Interviewer: The target is the UPF0213 protein PA14_14150 from Pseudomonas aeruginosa: MSEATAATAAIGKCWSVYLVRAENGALYCGISDDPLRRFDTHCSGKGARFFHSSPARALVYVEACASKGDALRRERAIKALSKRAKERLLVGVPVLREVGEPAI

The starting binder is an antibody Fv, with a heavy chain (HC) and a light chain (LC): VH: QVQLVQSGAEVKKPGASVKVSCKAFGYTFTNAVIHWVRQAPGQGLEWVGWINLLYGNINYAQKFQGRVTMTRDTSISTAYMELSRLRSDDTAVYYCARLEVTPTGYNYFGYWGQGTMVTVSS VL: DIQMTQSPSSVSASVGDRVTIACRASQSIEDDLNWYQQRPGKAPQLLIYAASTLQSGVPSRFSGSGSGTDFTLTINSLQPEDFATYYCQQSGSLPFTFGGGTKLEIK

Computed backbone of the complex, before any changes:
Amino acid sequence: MSEATAATAAIGKCWSVYLVRAENGALYCGISDDPLRRFDTHCSGKGARFFHSSPARALVYVEACASKGDALRRERAIKALSKRAKERLLVGVPVLREVGEPAI
Amino acid sequence: QVQLVQSGAEVKKPGASVKVSCKAFGYTFTNAVIHWVRQAPGQGLEWVGWINLLYGNINYAQKFQGRVTMTRDTSISTAYMELSRLRSDDTAVYYCARLEVTPTGYNYFGYWGQGTMVTVSS
Amino acid sequence: DIQMTQSPSSVSASVGDRVTIACRASQSIEDDLNWYQQRPGKAPQLLIYAASTLQSGVPSRFSGSGSGTDFTLTINSLQPEDFATYYCQQSGSLPFTFGGGTKLEIK
């Protein structure tokens, strides 16, 4: 519990690229300086249009970047990956938050 | 640079347990997964499982499910593999290895421990 | 589980020879294939990942090719340090699985 909570808190103040798993199994890629809050926005229905037909289920990947510009470049790179390649990025990274989990 | 250092060789009797350690040096904890791979004398490589050092989640090969336990101590950057109810065909060198993941999602074992010989004999 | 079949199990060759080693997966792994070299008494070391990408510091006489189910490691102009055992490994899904190995011996 404390390790996951600490890791979650450490993510929140720099630009990151993140992946969200939708209910249909698809992966959404975005950038944020607060990916946990952005994930909650996606879950509420006020986020990306991507989730209108398949709701957000889990925040499965966060990668901190040195700048917003680096995050944008990394986002483009990840979006160009096949689904299988995106799934490989998830090796060794636990699910960071699921829909309905309390905010930390 | 990253280095993995394992505990020393062990000789065990059938039915006993063994616990092998793997200490990581030059390591950041972000996205750190340690895999365990074994090699019986004169044989090939066999994947045993992995543990995430930061979060502690695990994945075991089905062959070892119920006999293997992987743990870690983040304060000393150390992973452990314990194998119970040992039998003679568990005699092998046990390696820890770090999985590297490229920016494009490819993965490989880039860093290996020196190996720990476990001998199970009557 | 994905079975990895490696051939030949051993090969005898001389310094300067060209050697090829085959690896076959029981189902498509696209290009998620790695090659390792293991010298006697040492841990394996990565040579090639993503079927054909040489790891930094690996001599250019090593090359990898293939995709899907059929893969080849080629060593051009063998050197004395190349006499070792070679393993392929699929990296596309768990459990990660290895070929049975190819021992390269001096003739």

What is the site like?

Designer: It includes a largely nonpolar target stretch from Leu89 to Leu96, a strand from Tyr61 to Ala64, and the helical arginines Arg74, Arg84 and Arg88. Numbering runs sequentially along each chain, without an antibody scheme. Every structure and binding outcome here is computed rather than measured.

Interviewer: What does HC Asn107Ile do in CDR-H3?

Designer: The starting design is our template, meaning the best so far, and it has no reliable placement on the target, so the asparagine's partners are unknown. The new design ranks lower. Its placement is also uncertain, leaving no contacts to explain the drop.

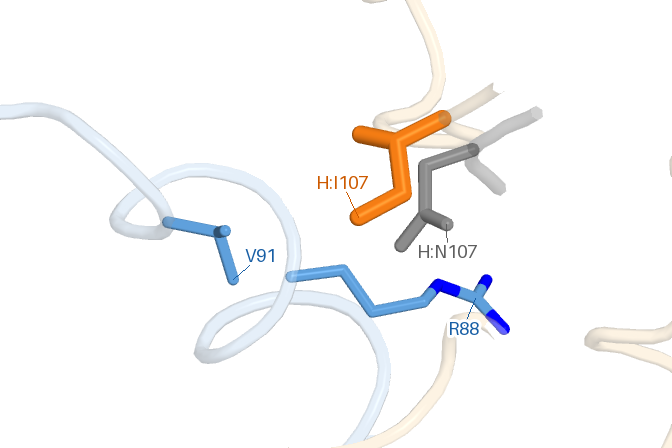
HC Asn107Ile is shown near target Arg88 and Val91, with the old side chain gray, the new one orange and target residues blue. Throughout, dashed lines are the polar contacts of just the one model drawn; the discussion ignores those that don't recur across predictions.

Interviewer: And HC Gly105Gln, in the same loop?

Designer: The glycine has no contacts I can trust. Computed binding goes down, and the pose remains unsettled. Glycine allows backbone turns that other residues resist, so the loop may need that freedom.

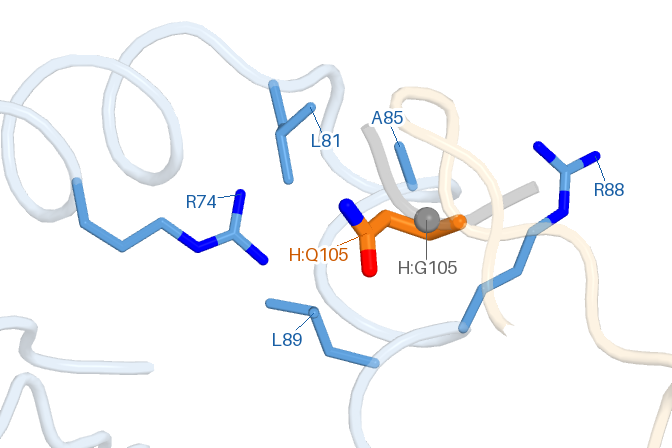
HC Gly105Gln appears with target Arg74, Leu81, Ala85, Arg88 and Leu89.

Interviewer: How about HC Thr104Leu + HC Asn107Arg + LC Gly92Trp?

Designer: These enlarge two CDR-H3 residues and one in CDR-L3, none with known partners. The design is predicted to bind worse. No dependable pose emerges, and I cannot blame any single substitution.

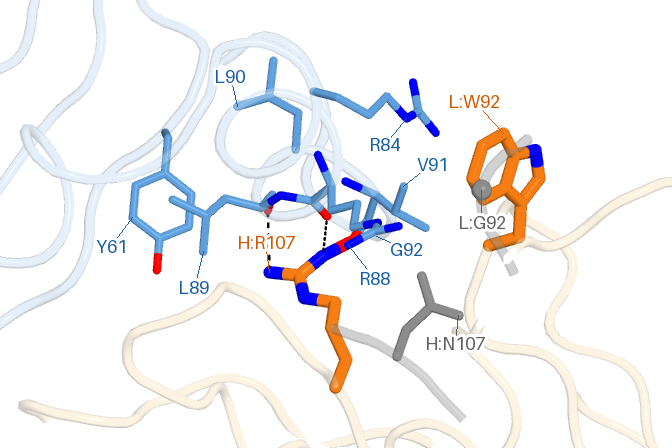
HC Asn107Arg + LC Gly92Trp are drawn with target residues including Arg84, Arg88 and Val91.

Interviewer: What happens with HC Tyr106Gln?

Designer: A CDR-H3 aromatic ring, its contacts undetermined, becomes a flexible amide. The modelled interaction gets weaker. Losing a broad packing surface could matter, but the placement is too doubtful to confirm that.

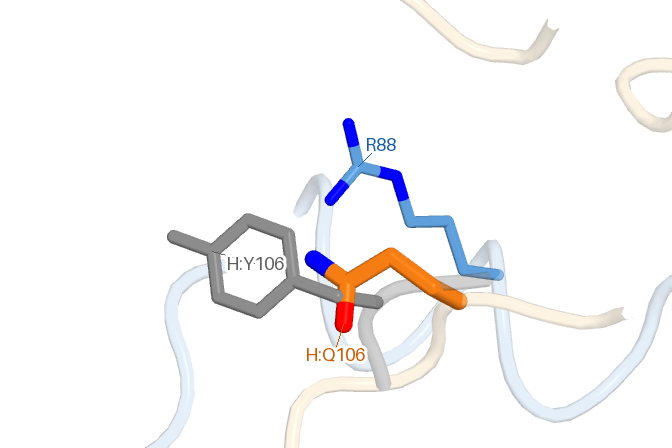
HC Tyr106Gln is shown with target Arg88.

Interviewer: And HC Gly105Trp?

Designer: The largest side chain replaces that same unplaced glycine. This ranks lower, again without a trustworthy pose. Both a polar and an aromatic replacement lose here, suggesting that size or backbone shape matters more than polarity.

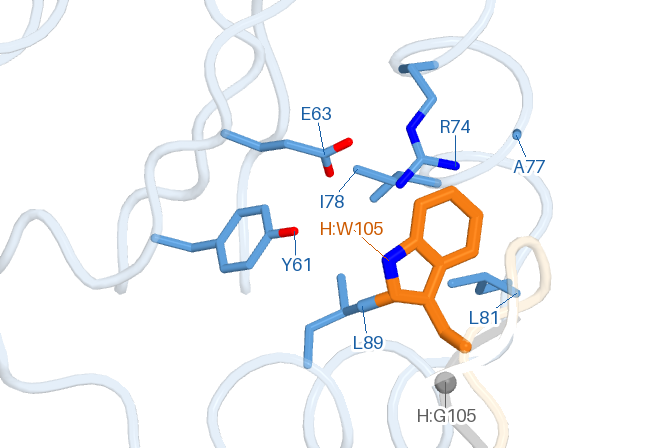
HC Gly105Trp appears among target residues including Tyr61, Arg74, Ile78 and Leu81.

Interviewer: What of HC Asn57Gln + HC Asn107Pro + LC Asp32Arg?

Designer: They lengthen an amide in CDR-H2, constrain CDR-H3 and reverse a charge in CDR-L1, all at positions with unknown contacts. Computed binding goes down, so the template stays. The complex is still uncertain, and the three effects cannot be separated.

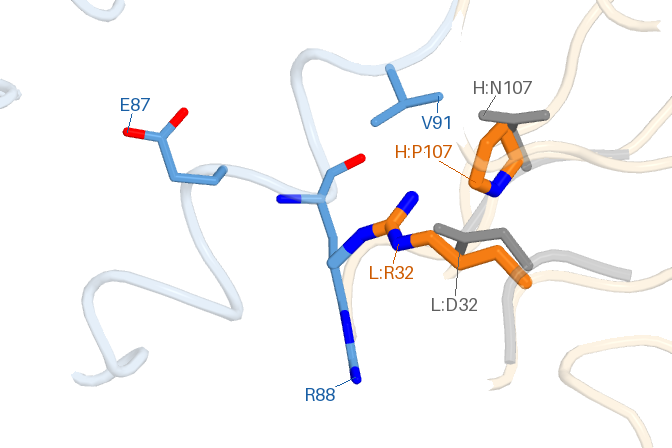
LC Asp32Arg + HC Asn107Pro are shown with target Glu87, Arg88 and Val91, the old binder overlaid on the new pose.

Interviewer: What does LC Asp32Gln do?

Designer: It exchanges that CDR-L1 carboxylate, with no assignable partner, for a longer, neutral amide. The design is predicted to bind far better and becomes the template. There is now a credible pose, with LC Gln32 resting against target Arg88. The extra reach may help seat the binder, though that contact alone hardly explains so large a gain.

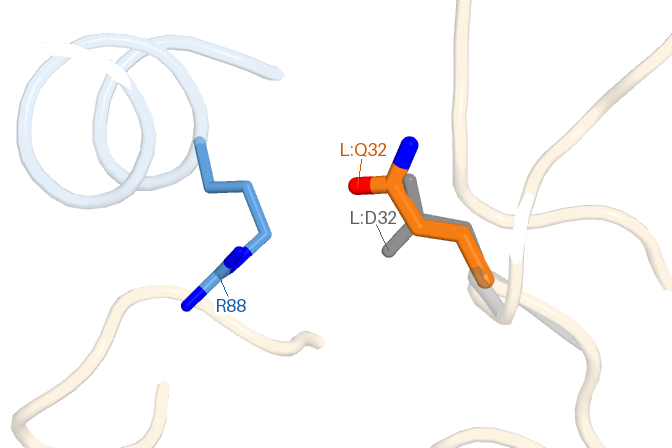
LC Asp32Gln is drawn beside target Arg88, with the old binder superimposed on the new pose.

Interviewer: And HC Phe29Ser, in CDR-H1?

Designer: The phenylalanine only grazes target Ala64. Computed binding is essentially unchanged, and the substitution is not kept. The serine lies against target Thr5, with a hydrogen bond involving backbone, while HC Tyr27 gains contacts with target Thr5 and Ala6. That end of the target may be too mobile for such contacts to add much.

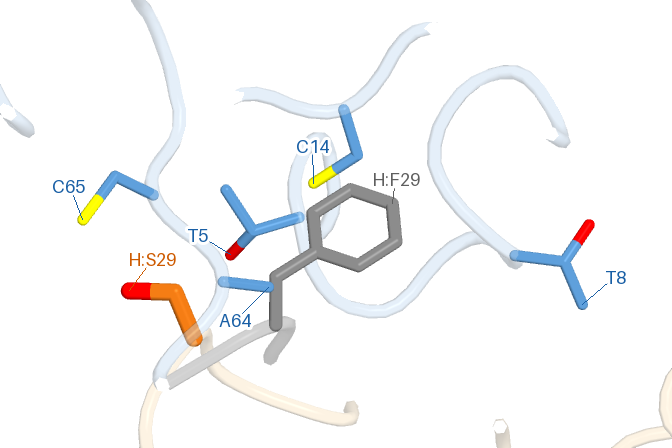
HC Phe29Ser appears with target Thr5, Thr8, Cys14, Ala64 and Cys65.

Interviewer: How does HC Asn57Met fare?

Designer: The asparagine sits against target Pro94 and Leu96 and hydrogen-bonds to the backbone of Val95 and Leu96. The design ranks about level with the template, which stays. Methionine keeps the packing without those bonds. Elsewhere, CDR-H1 gains contacts and HC Trp50 leaves target Val93. Nonpolar contact may make up for the missing hydrogen bonds.

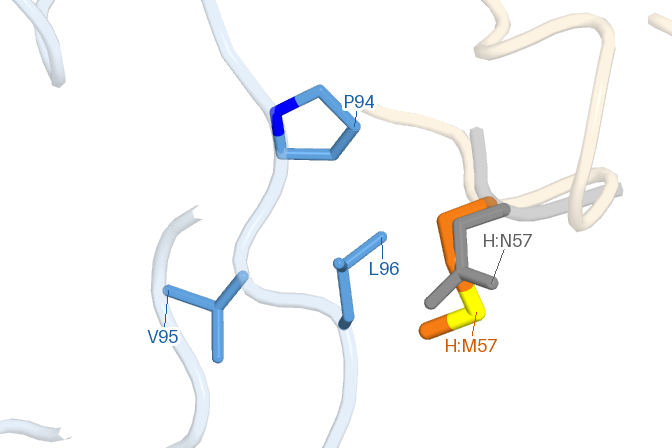
HC Asn57Met is shown with target Pro94, Val95 and Leu96.

Interviewer: What about HC Trp50Leu + HC Thr102Ser + LC Gln32Asp?

Designer: HC Trp50 in CDR-H2 covers target Val93 and Pro94, HC Thr102 in CDR-H3 brushes target Leu89, and LC Gln32 leans on target Arg88. The modelled interaction gets much stronger, and all three carry forward.

The binder shifts. HC Leu50 retains target Pro94, while HC Ser102 and LC Asp32 make only glancing contact. HC Val33 now meets target Val93, HC Thr104 reaches target Leu81, and HC Asn107 hydrogen-bonds to the backbone of target Arg88, although LC Leu94 loses target Gly92. The smaller leucine may let neighboring loops settle closer, but no design isolates it. Notably, the glutamine that helped earlier is dispensable in this combination.

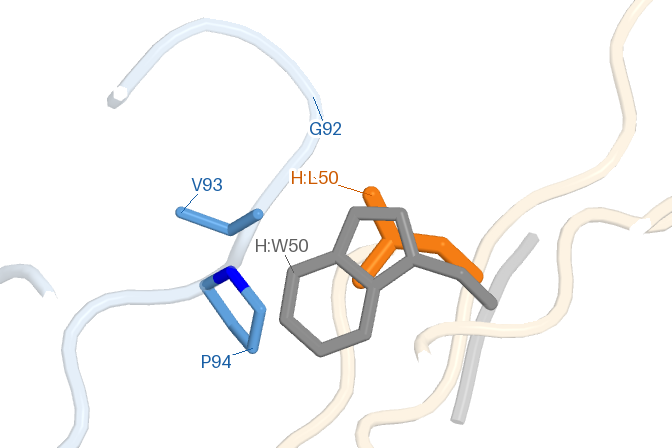
HC Trp50Leu is drawn with target Gly92, Val93 and Pro94.

Interviewer: And HC Asn31Val?

Designer: This CDR-H1 asparagine just skims target Thr5 and Ala64. Computed binding goes up, making this the template. Valine nestles against target Tyr61, Glu63 and Val93, and HC Thr30 gains a backbone-to-backbone hydrogen bond with target Ala64. A compact, branched side chain probably suits that partly nonpolar patch and helps align the loop with the strand.

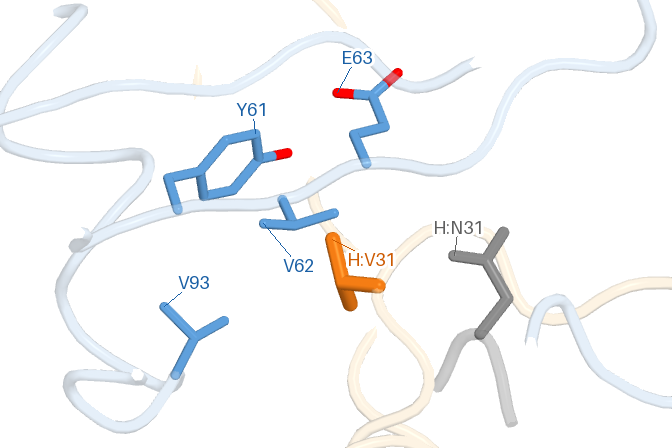
HC Asn31Val appears with target Tyr61, Val62, Glu63 and Val93, the old binder overlaid on the new pose.

Interviewer: What does HC Asn57Tyr do?

Designer: The asparagine still contacts target Pro94 and Leu96 and bonds to the backbone of Val95 and Leu96. This design is predicted to bind worse. Tyrosine keeps the packing and the Leu96 bond and reaches target Ile104, but the Val95 bond goes, and HC Thr104 loses target Leu81. Since methionine gives up both bonds without penalty in an earlier template, the ring's bulk is the likelier problem.

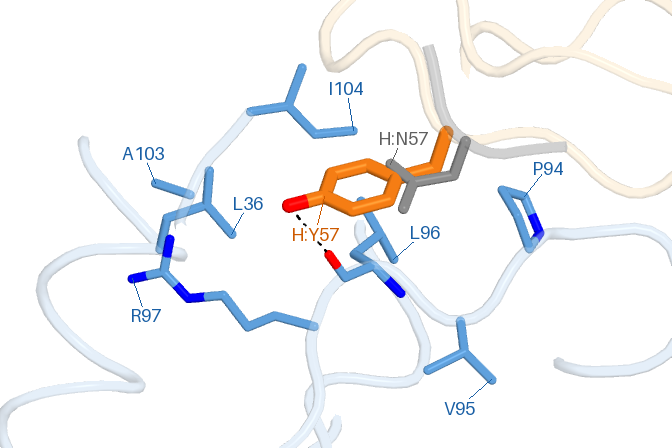
HC Asn57Tyr is shown among target residues including Pro94, Val95, Leu96 and Ile104.

Interviewer: How about HC Phe29Ser + HC Asn107Thr + LC Asp32Gln?

Designer: In this template, HC Phe29 rests on target Ala7 and Thr8, HC Asn107 hydrogen-bonds to the backbone of target Arg88 and Gly92, and LC Asp32 scarcely reaches that arginine. The combination ranks lower. The glutamine regains its arginine contact, but the serine has no steady partner and the threonine makes neither bond. CDR-H3 also loses packing against target Leu81 and Leu89. I suspect threonine is too short to replace the amide, though the accompanying substitutions leave that unproven.

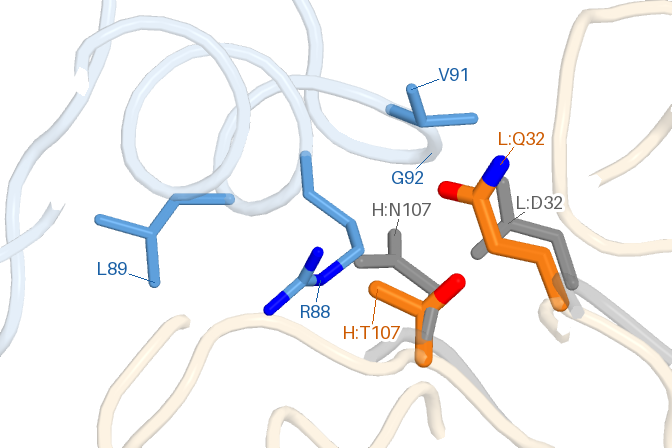
HC Asn107Thr + LC Asp32Gln are drawn with target Arg88, Leu89, Val91 and Gly92.

Interviewer: And HC Thr30Arg?

Designer: This CDR-H1 threonine bonds to target Ala64, backbone to backbone. The modelled interaction stays about as strong, so the template is unchanged. Arginine preserves that bond, forms a salt bridge with target Glu63 and contacts target Met1 and Thr5. It also approaches target Arg74, whose positive charge may cancel the benefit.

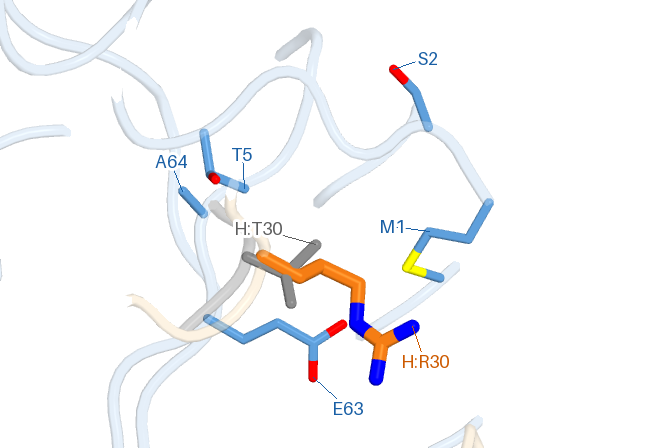
HC Thr30Arg appears with target Met1, Ser2, Thr5, Glu63 and Ala64.

Interviewer: What happens with HC Gly105Phe?

Designer: The glycine lightly touches target Ala85, Arg88 and Leu89. Computed binding goes down. The ring presses against target Arg74, Ala77, Ile78, Leu81 and Leu89, but the binder moves. HC Thr30 loses its bond to target Ala64, HC Asn52 leaves target Pro94, and HC Val101 leaves target Leu89. Accommodating the ring seems to cost more than it adds, consistent with the other replacements of this glycine.

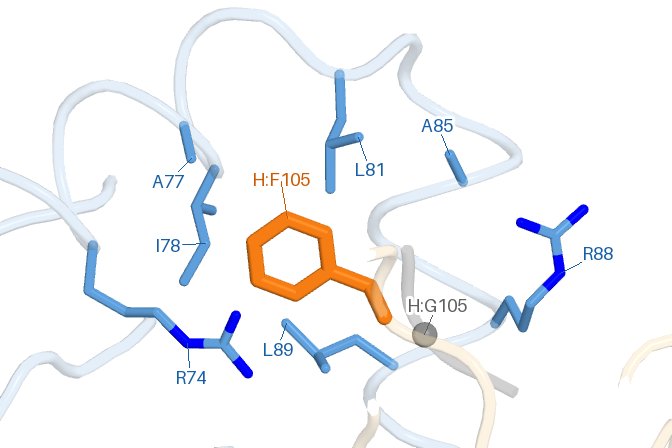
HC Gly105Phe is shown among target residues including Arg74, Ala77, Ile78, Leu81 and Leu89.

Interviewer: Which design is best overall?

Designer: The one carrying HC Asn31Val + HC Trp50Leu + HC Thr102Ser, with LC Asp32 restored. It has a confidently modelled interface and is predicted to bind far better than the start: VH: QVQLVQSGAEVKKPGASVKVSCKAFGYTFTVAVIHWVRQAPGQGLEWVGLINLLYGNINYAQKFQGRVTMTRDTSISTAYMELSRLRSDDTAVYYCARLEVSPTGYNYFGYWGQGTMVTVSS VL: DIQMTQSPSSVSASVGDRVTIACRASQSIEDDLNWYQQRPGKAPQLLIYAASTLQSGVPSRFSGSGSGTDFTLTINSLQPEDFATYYCQQSGSLPFTFGGGTKLEIK

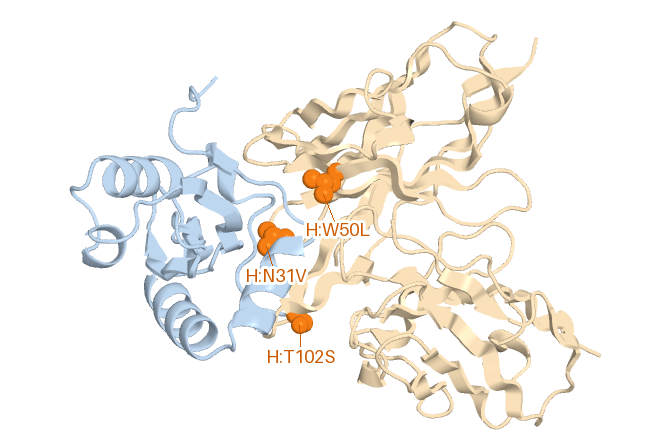
The whole final complex shows the target in pale blue, the binder in pale orange and side chains that differ from the start as orange spheres.

Interviewer: So what does this target want from a binder?

Designer: The predictions favor modest nonpolar side chains along the target's loop: HC Val31 and Val33 on target Val93, HC Leu50 on target Pro94, and HC Leu99 on target Gly92. Aromatics complete the packing, with HC Tyr55 on target Leu36, Val62 and Leu96, HC Tyr106 on target Arg88, and LC Phe96 on target Val91 and Gly92.

They also favor hydrogen bonds to the target's backbone from HC His35, HC Asn107 and the main chain of HC Thr30, and the best design has a salt bridge from LC Glu30 to target Arg84. Several of these positions are never varied, so their importance is inferred from contacts alone. HC position 57 accepts asparagine or methionine.

The predictions argue against enlarging HC Gly105, replacing HC Tyr106 or Asn107, or putting tyrosine at HC position 57. Extra contacts with the target's N-terminal end bring no clear computed gain, and added bulk is disfavored when it displaces contacts elsewhere.